User: A phenylalanine sits on one strand of the cyanobacterial chemotaxis protein CheW, and a nanobody is modelled against the surface around it. Here is the pair.

CheW target: MTDSFEADLDSLALPDSSYFLTQVGRRRLAFPSTEIAEVMLVDRSQVLSLPFYQPSLLGVVHVQGQLVPLVTLQVLLEGASGVTREVFNAVQLNASSQLAGIALVIDQLVGNCTAEQLAQDSTIEPFNPEIVPADLWQPRRWIPLAV

Starting nanobody: EVQLVESGGGLVQPGGSLRLSCAASGRTFSIAIMAWFRQAPGQEREFVAGIIVSLGIPLYADSVRGRFTNSRDNSKNTLYLQMNSLRAEDTAVYYCAAELDKEGYVNWPEEAFDYWGQGTLVTVSS

In silico complex, binder last:
């Protein structure tokens, strides 16, 4: 760990903005920013649909030799009809997340919020990873077998 | 008001590297998103890479993921684009863009950005 790297991260990170705020259906969901690897811009034509899985699994996309499962949060939370847009956003979670490697489809990027705003504004929900069923996708298909 | 100035373009051989810089000045504290776009001759301007400034979260077009990397120096209000493994199809004028307080981004079309630099030319040719 280098001092210059830590100083750069401190100057990049605004102390009060620790959550990534999204819209999913009628809900506003907050994700800890430290658990996000990337916001993906996904073209629906690149999604490989998989039969015989729950509707909340939109499919997979191939990213640099790996299959990334796409989970539609609106279907899980509201039972909605799924994604209608040709291009959409997904939040890919990093290795520190309980859902490492999965991409979560959202409707819109809203902005950011602090832990205090999250606590004070009952219209904003913290994302609960337990809403994603453990058997939705095989774990080893999400995570490369090579260490 | 925000002003953006790109630099670092030039001629490079295939497989080579370049680093572009975008220096932001003016009311830079209000910038919510910074991005790179590119336009090849006869083509529409296309998104290349971006960053959600307050969170440091990157976004990349599929065509450049793994080859290009965003980085930012907050003390100098400068966005960098490190371009590695360059290919002939990367030849374009690269534009830096910024948007202030914007909500509801579904994708990153050029219409979402109010502030633009003048561009810097990158030519990948033997």
């Amino acid at each position: 760990m280098t001092d210059s790297f830590e100083a750069d991260l401190d100057s990049l990170a605004l102390p009060d903005s620790s959550y990534f705020l999204t819209q999913v259906g009628r809900r506003r969901l907050a994700f800890p920013s430290t658990e996000i690897a990337e916001v993906m811009l996904v073209d629906r034509s690149q999604v490989l649909s998989l039969p015989f899985y729950q509707p909340s699994l939109l499919g997979v996309v191939h990213v640099q030799g790996q299959l990334v499962p796409l989970v539609t949060l609106q279907v899980l939370l509201e039972g909605a009809s799924g994604v209608t847009r040709e291009v959409f956003n997904a939040v890919q979670l990093n290795a520190s997340s309980q859902l490492a490697g999965i991409a979560l489809v959202i409707d819109q990027l809203v902005g950011n919020c602090t832990a205090e705003q999250l606590a004070q504004d009952s219209t904003i929900e913290p994302f609960n990873p337990e809403i994603v069923p453990a058997d939705l996708w095989q774990p080893r298909r999400w995570i490369p077998l090579a260490v | 008001e925000v002003q953006l100035v790109e630099s670092g373009g030039g001629l490079v051989q295939p497989g080579g590297s370049l680093r572009l810089s975008c220096a932001a000045s003016g009311r830079t504290f209000s910038i919510a998103i910074m991005a790179w776009f590119r336009q090849a001759p006869g083509q529409e301007r296309e998104f290349v890479a971006g960053i959600i400034v307050s969170l440091g979260i990157p976004l990349y077009a599929d065509s450049v993921r793994g080859r290009f990397t965003n980085s930012r120096d907050n003390s100098k209000n400068t966005l960098y684009l490190q371009m590695n493994s360059l290919r002939a199809e990367d030849t374009a004028v690269y534009y830096c863009a910024a948007e202030l307080d914007k909500e509801g981004y579904v994708n990153w079309p050029e219409e979402a950005f109010d502030y633009w630099g003048q561009g810097t030319l990158v030519t990948v040719s033997s």

How should I read the results?

Reply: All structures and binding effects here are computer predictions, not laboratory measurements. Numbering runs sequentially along each chain, with no antibody scheme. Each candidate carries a substitution in the nanobody and is compared with the current lead, initially the starting sequence.

User: Ile52 in CDR2 rests against that phenylalanine, CheW's Phe20. Is I52Y deleterious to binding?

Reply: Yes, it is predicted to be. The candidate finds no reliable pose, perhaps because tyrosine is too bulky beside Phe20. Ile52 stays.

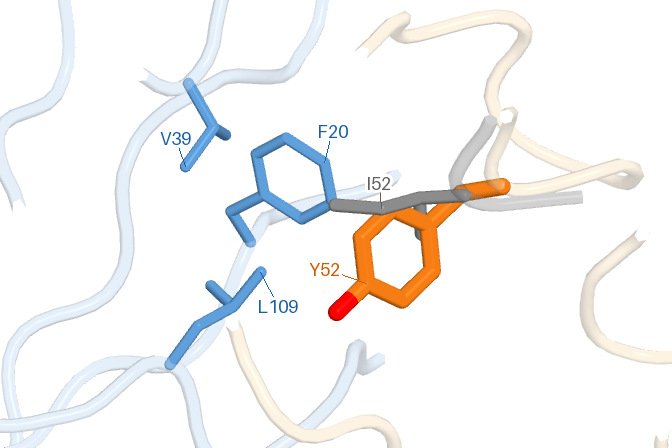
I52Y near CheW's Phe20, Val39 and Leu109, with the old side chain gray, the new one orange and target residues blue. Dashes in these pictures mark polar contacts in a single prediction; only those that persist from model to model count as bonds in the text.

User: Val106 in CDR3 makes a backbone hydrogen bond to CheW's Asn89. What's the verdict on V106L?

Reply: Favorable: stronger predicted binding, making this the current lead. Leucine keeps the bond and reaches CheW's Leu109, probably burying more nonpolar surface. The pose shifts, parting nanobody Arg65 from CheW's Gln64 and nanobody Tyr105's side chain from Leu109.

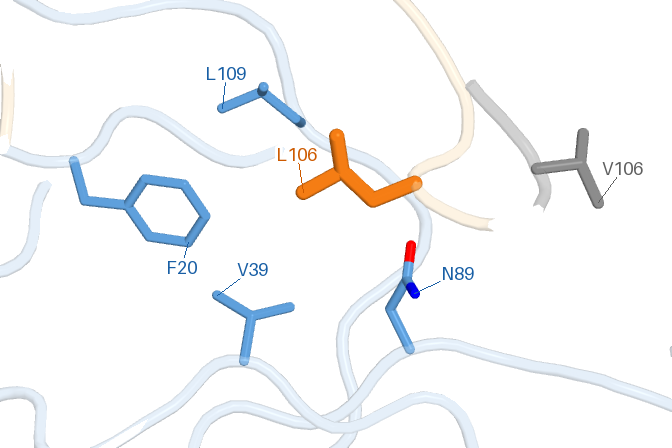
V106L with CheW's Asn89 and Leu109, the old binder overlaid on the new pose.

User: Leu55 in CDR2 touches CheW's Ser18, Phe20, Ser33 and Asn112. Does L55H cost us anything?

Reply: Yes, predicted binding drops, so Leu55 stays. Histidine hydrogen-bonds to Asn112 but leaves Ser18 and Phe20. The bond apparently cannot replace nonpolar cover over the ring.

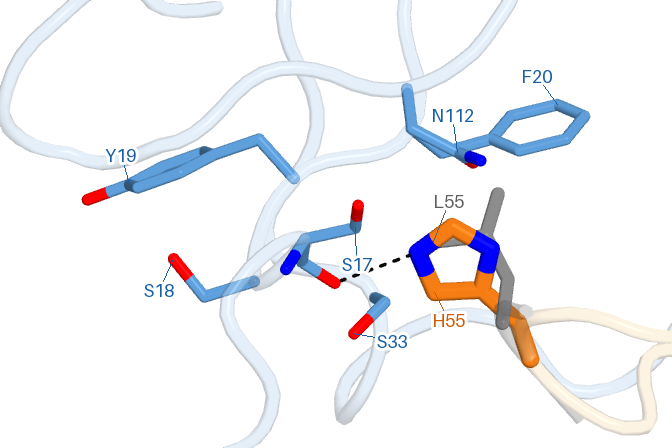
L55H among CheW's Ser18, Phe20, Ser33 and Asn112.

User: Ser54 in CDR2 hydrogen-bonds to CheW's Asn112. Would swapping the current lead for S54W improve our hit?

Reply: No, it is a large predicted setback and is dropped. No dependable pose emerges, suggesting tryptophan overfills a small polar site.

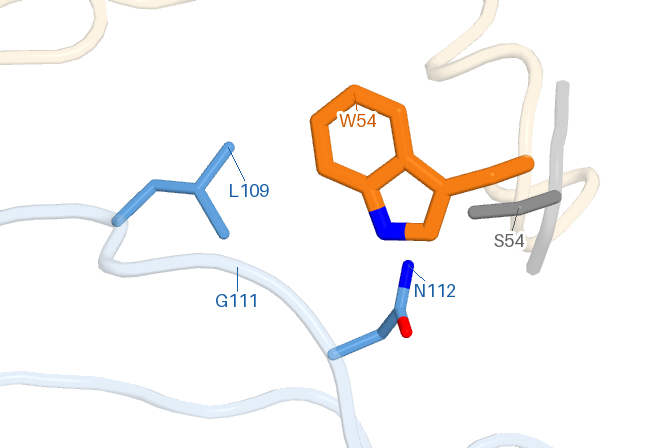
S54W beside CheW's Leu109, Gly111 and Asn112.

User: Ile57 in CDR2 contacts CheW's Phe20, Ser33, Ile36, Glu38 and Val39. Is I57L an upgrade or a downgrade?

Reply: A steep predicted downgrade, so Ile57 stays. The complex has no convincing pose. Leucine is the same size but branches farther from the backbone, so shape probably matters here.

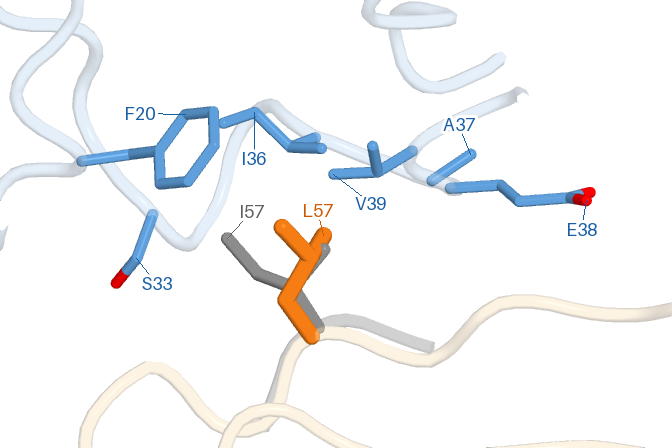
I57L overlaid on the earlier pose, near CheW's Phe20, Ile36, Glu38 and Val39.

User: Trp108 in CDR3 has no lasting contact with CheW. Is W108T deleterious?

Reply: No, it is predicted to be advantageous and becomes the current lead. Threonine meets CheW's Leu41. The pose shifts: nanobody Leu59 also reaches Leu41, nanobody Tyr60 pairs backbones with CheW's Val39, and nanobody Leu55 leaves CheW's Ser33. Removing bulk may let that strand settle closer.

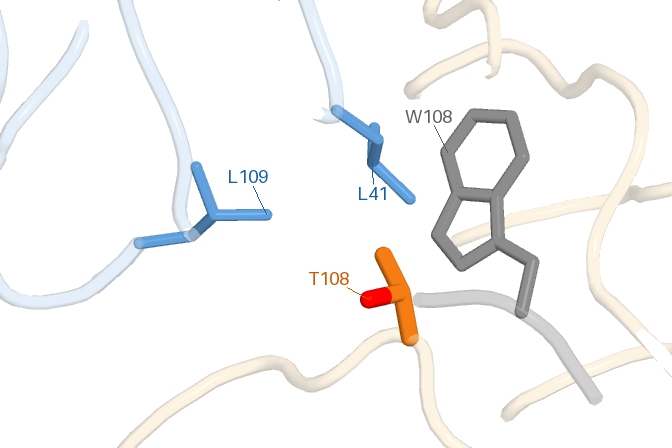
W108T with CheW's Leu41 and Leu109.

User: Pro58 in CDR2 lies against CheW's Ala37 and Glu38 and pairs backbones with Val39. What's the verdict on P58R?

Reply: Unfavorable: much weaker predicted binding, so Pro58 stays. No trustworthy pose forms, despite the negative Glu38 nearby. Proline's rigidity may hold the backbone ready for pairing.

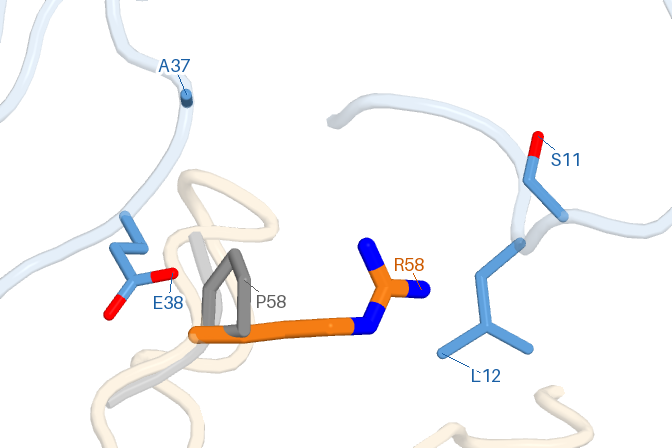
P58R overlaid on the earlier pose, near CheW's Ala37 and Glu38.

User: In the current lead, Ser54 only grazes CheW's Pro15 and Asn112. Does S54T cost us anything?

Reply: Yes, modelled binding weakens, and serine stays. Threonine does hydrogen-bond to Asn112, so the contacts don't explain the loss. Its branch may fit awkwardly.

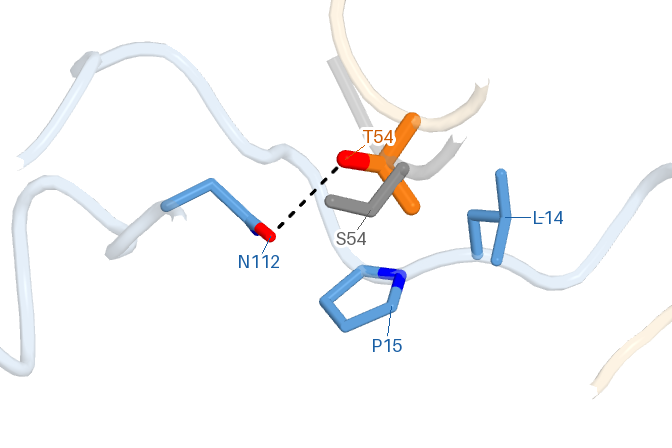
S54T near CheW's Leu14, Pro15 and Asn112.

User: Tyr105 in CDR3 now lies against CheW's Gln23, Gln108 and Val110. Would switching to Y105D improve our hit?

Reply: No, it is a major predicted setback, so Tyr105 stays. Aspartate holds no stable contact, nanobody Leu106 leaves Val110, and nanobody Asp62 loses its hydrogen bond to the backbone of CheW's Asp43. A short, charged group likely cannot replace the ring's broad surface.

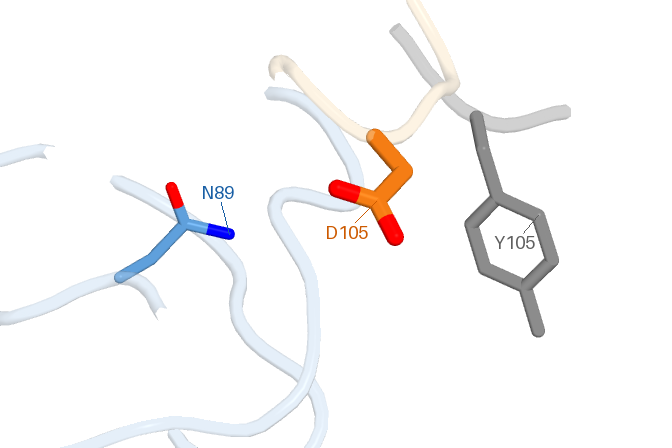
Y105D with CheW's Asn89, the old binder overlaid on the new pose.

User: Asp101 in CDR3 makes no persistent contact with CheW. Is D101E an upgrade or a downgrade?

Reply: A predicted upgrade, and the new current lead. Glutamate makes none either, so the contacts leave this gain unexplained.

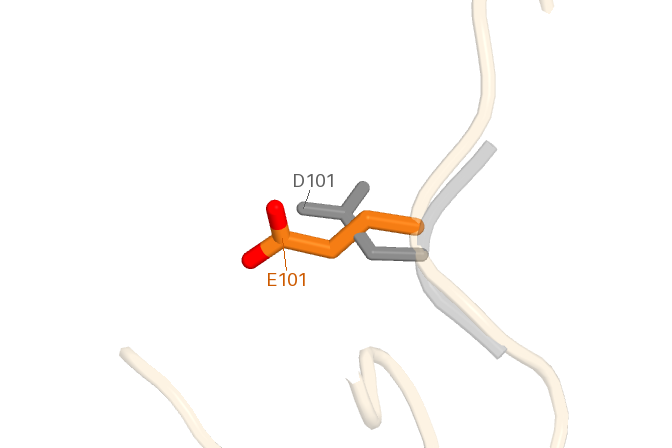
D101E, with no CheW residue close enough to draw.

User: Ser54 is again hydrogen-bonded to CheW's Asn112 in this lead. Is S54D deleterious?

Reply: No, it is predicted to be neutral, and serine stays. Aspartate also bonds to Asn112. Considering tryptophan and threonine too, the site seems to prefer small polar residues without a branch next to the backbone.

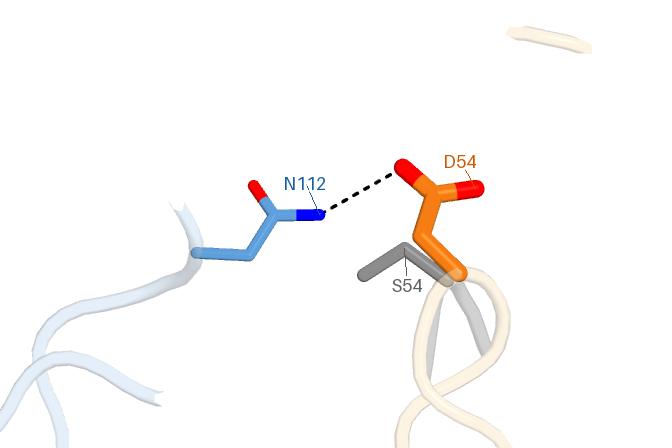
S54D beside CheW's Asn112.

User: Glu110 in CDR3 has no regular contact with CheW. What's the verdict on E110P?

Reply: Indifferent: no real predicted change, so Glu110 stays. Proline also sits clear of the target, and the loop seems to tolerate it.

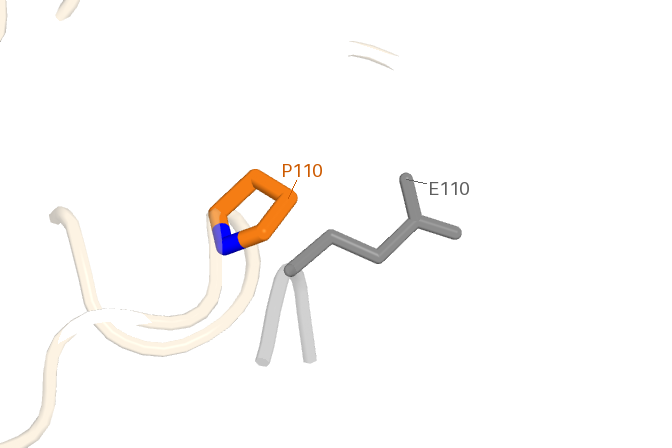
E110P, with no CheW residue close enough to draw.

User: Its neighbor Pro109 also lacks a lasting contact. Does P109G cost us anything?

Reply: No, it gains predicted binding and becomes the current lead. Glycine forms no stable contact either. Extra flexibility might help CDR3 settle, but the contacts offer no explanation.

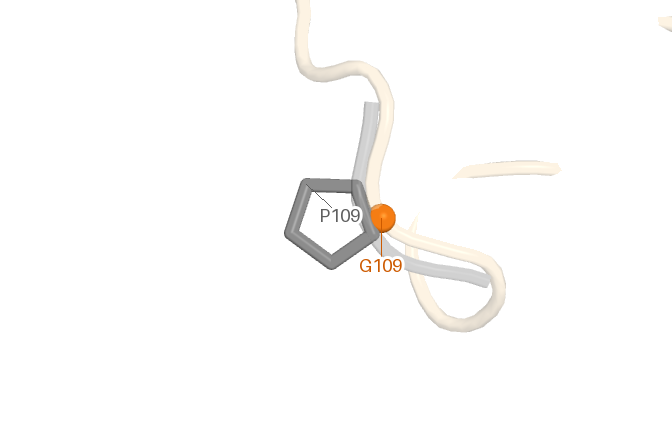
P109G, with no CheW residue close enough to draw.

User: Leu59 in CDR2 sits against CheW's Val39 and Leu41. Would moving to L59S improve our hit?

Reply: No, it is a large predicted setback, so Leu59 stays. Serine hydrogen-bonds to Val39's backbone but gives up the nonpolar contacts. The pose shifts: nanobody Phe47 leaves Leu41, and nanobody Tyr60 loses its backbone pairing with Val39 and Leu41. New contacts, including nanobody Gly104 with CheW's Leu109, don't compensate. Leucine probably anchors the pairing.

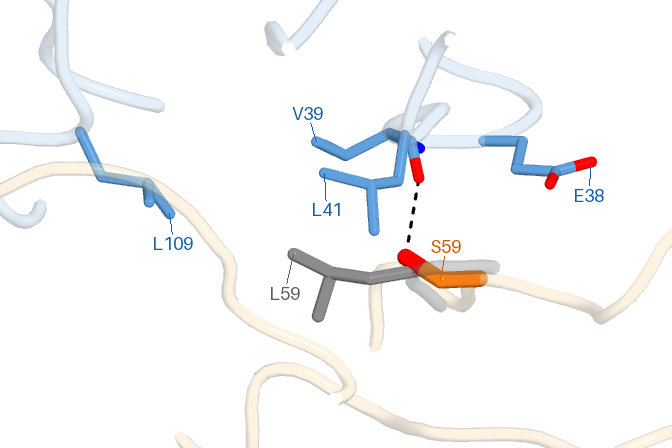
L59S with CheW's Glu38, Val39, Leu41 and Leu109.

User: With Leu59 still against Val39 and Leu41, is L59Y an upgrade or a downgrade?

Reply: A predicted downgrade, though milder than serine, and leucine stays. Tyrosine touches both residues, but the pose shifts. Despite gains elsewhere, nanobody Phe47 leaves Leu41, nanobody Tyr60 unpairs from Val39, and nanobody Leu55 leaves CheW's Tyr19. The patch seems to need leucine's size as well as its nonpolar character.

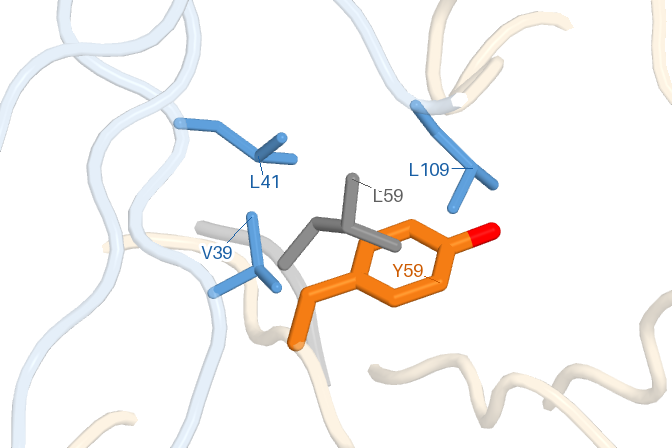
L59Y with CheW's Val39, Leu41 and Leu109.

User: Which design comes out best overall?

Reply: The one carrying D101E+V106L+W108T+P109G, all in CDR3. Its predicted binding is far better than the start's, and its interface is modelled with confidence.

Final nanobody: EVQLVESGGGLVQPGGSLRLSCAASGRTFSIAIMAWFRQAPGQEREFVAGIIVSLGIPLYADSVRGRFTNSRDNSKNTLYLQMNSLRAEDTAVYYCAAELEKEGYLNTGEEAFDYWGQGTLVTVSS

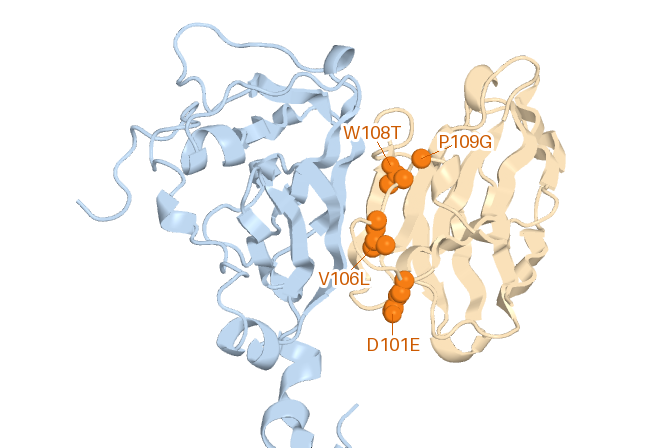
The final complex, with CheW pale blue, the nanobody pale orange and side chains that differ from the start as orange spheres.

User: So what does CheW want from a binder?

Reply: The predictions favor well-fitted aliphatic side chains around CheW's Phe20, supplied by nanobody Ile52, Leu55 and Ile57, with serine or aspartate at nanobody position 54 facing CheW's Asn112.

They also favor backbone pairing along CheW's Val39 to Leu41, through nanobody Pro58, Tyr60 and Asp62. Nanobody Phe47, Leu59 and the small Thr108 cover Leu41, while nanobody Arg65 forms a salt bridge with CheW's Glu38. In CDR3, the aromatic Tyr105 and nonpolar Leu106 meet CheW's Gln108 to Val110. Nanobody Glu101 and Gly109 are favored without lasting contacts.

The predictions argue against extra bulk at nanobody positions 52, 54, 59 and 108, altered branching at 54 or 57, arginine in place of Pro58, and trading nonpolar contact for polar groups at 55, 59 or 105.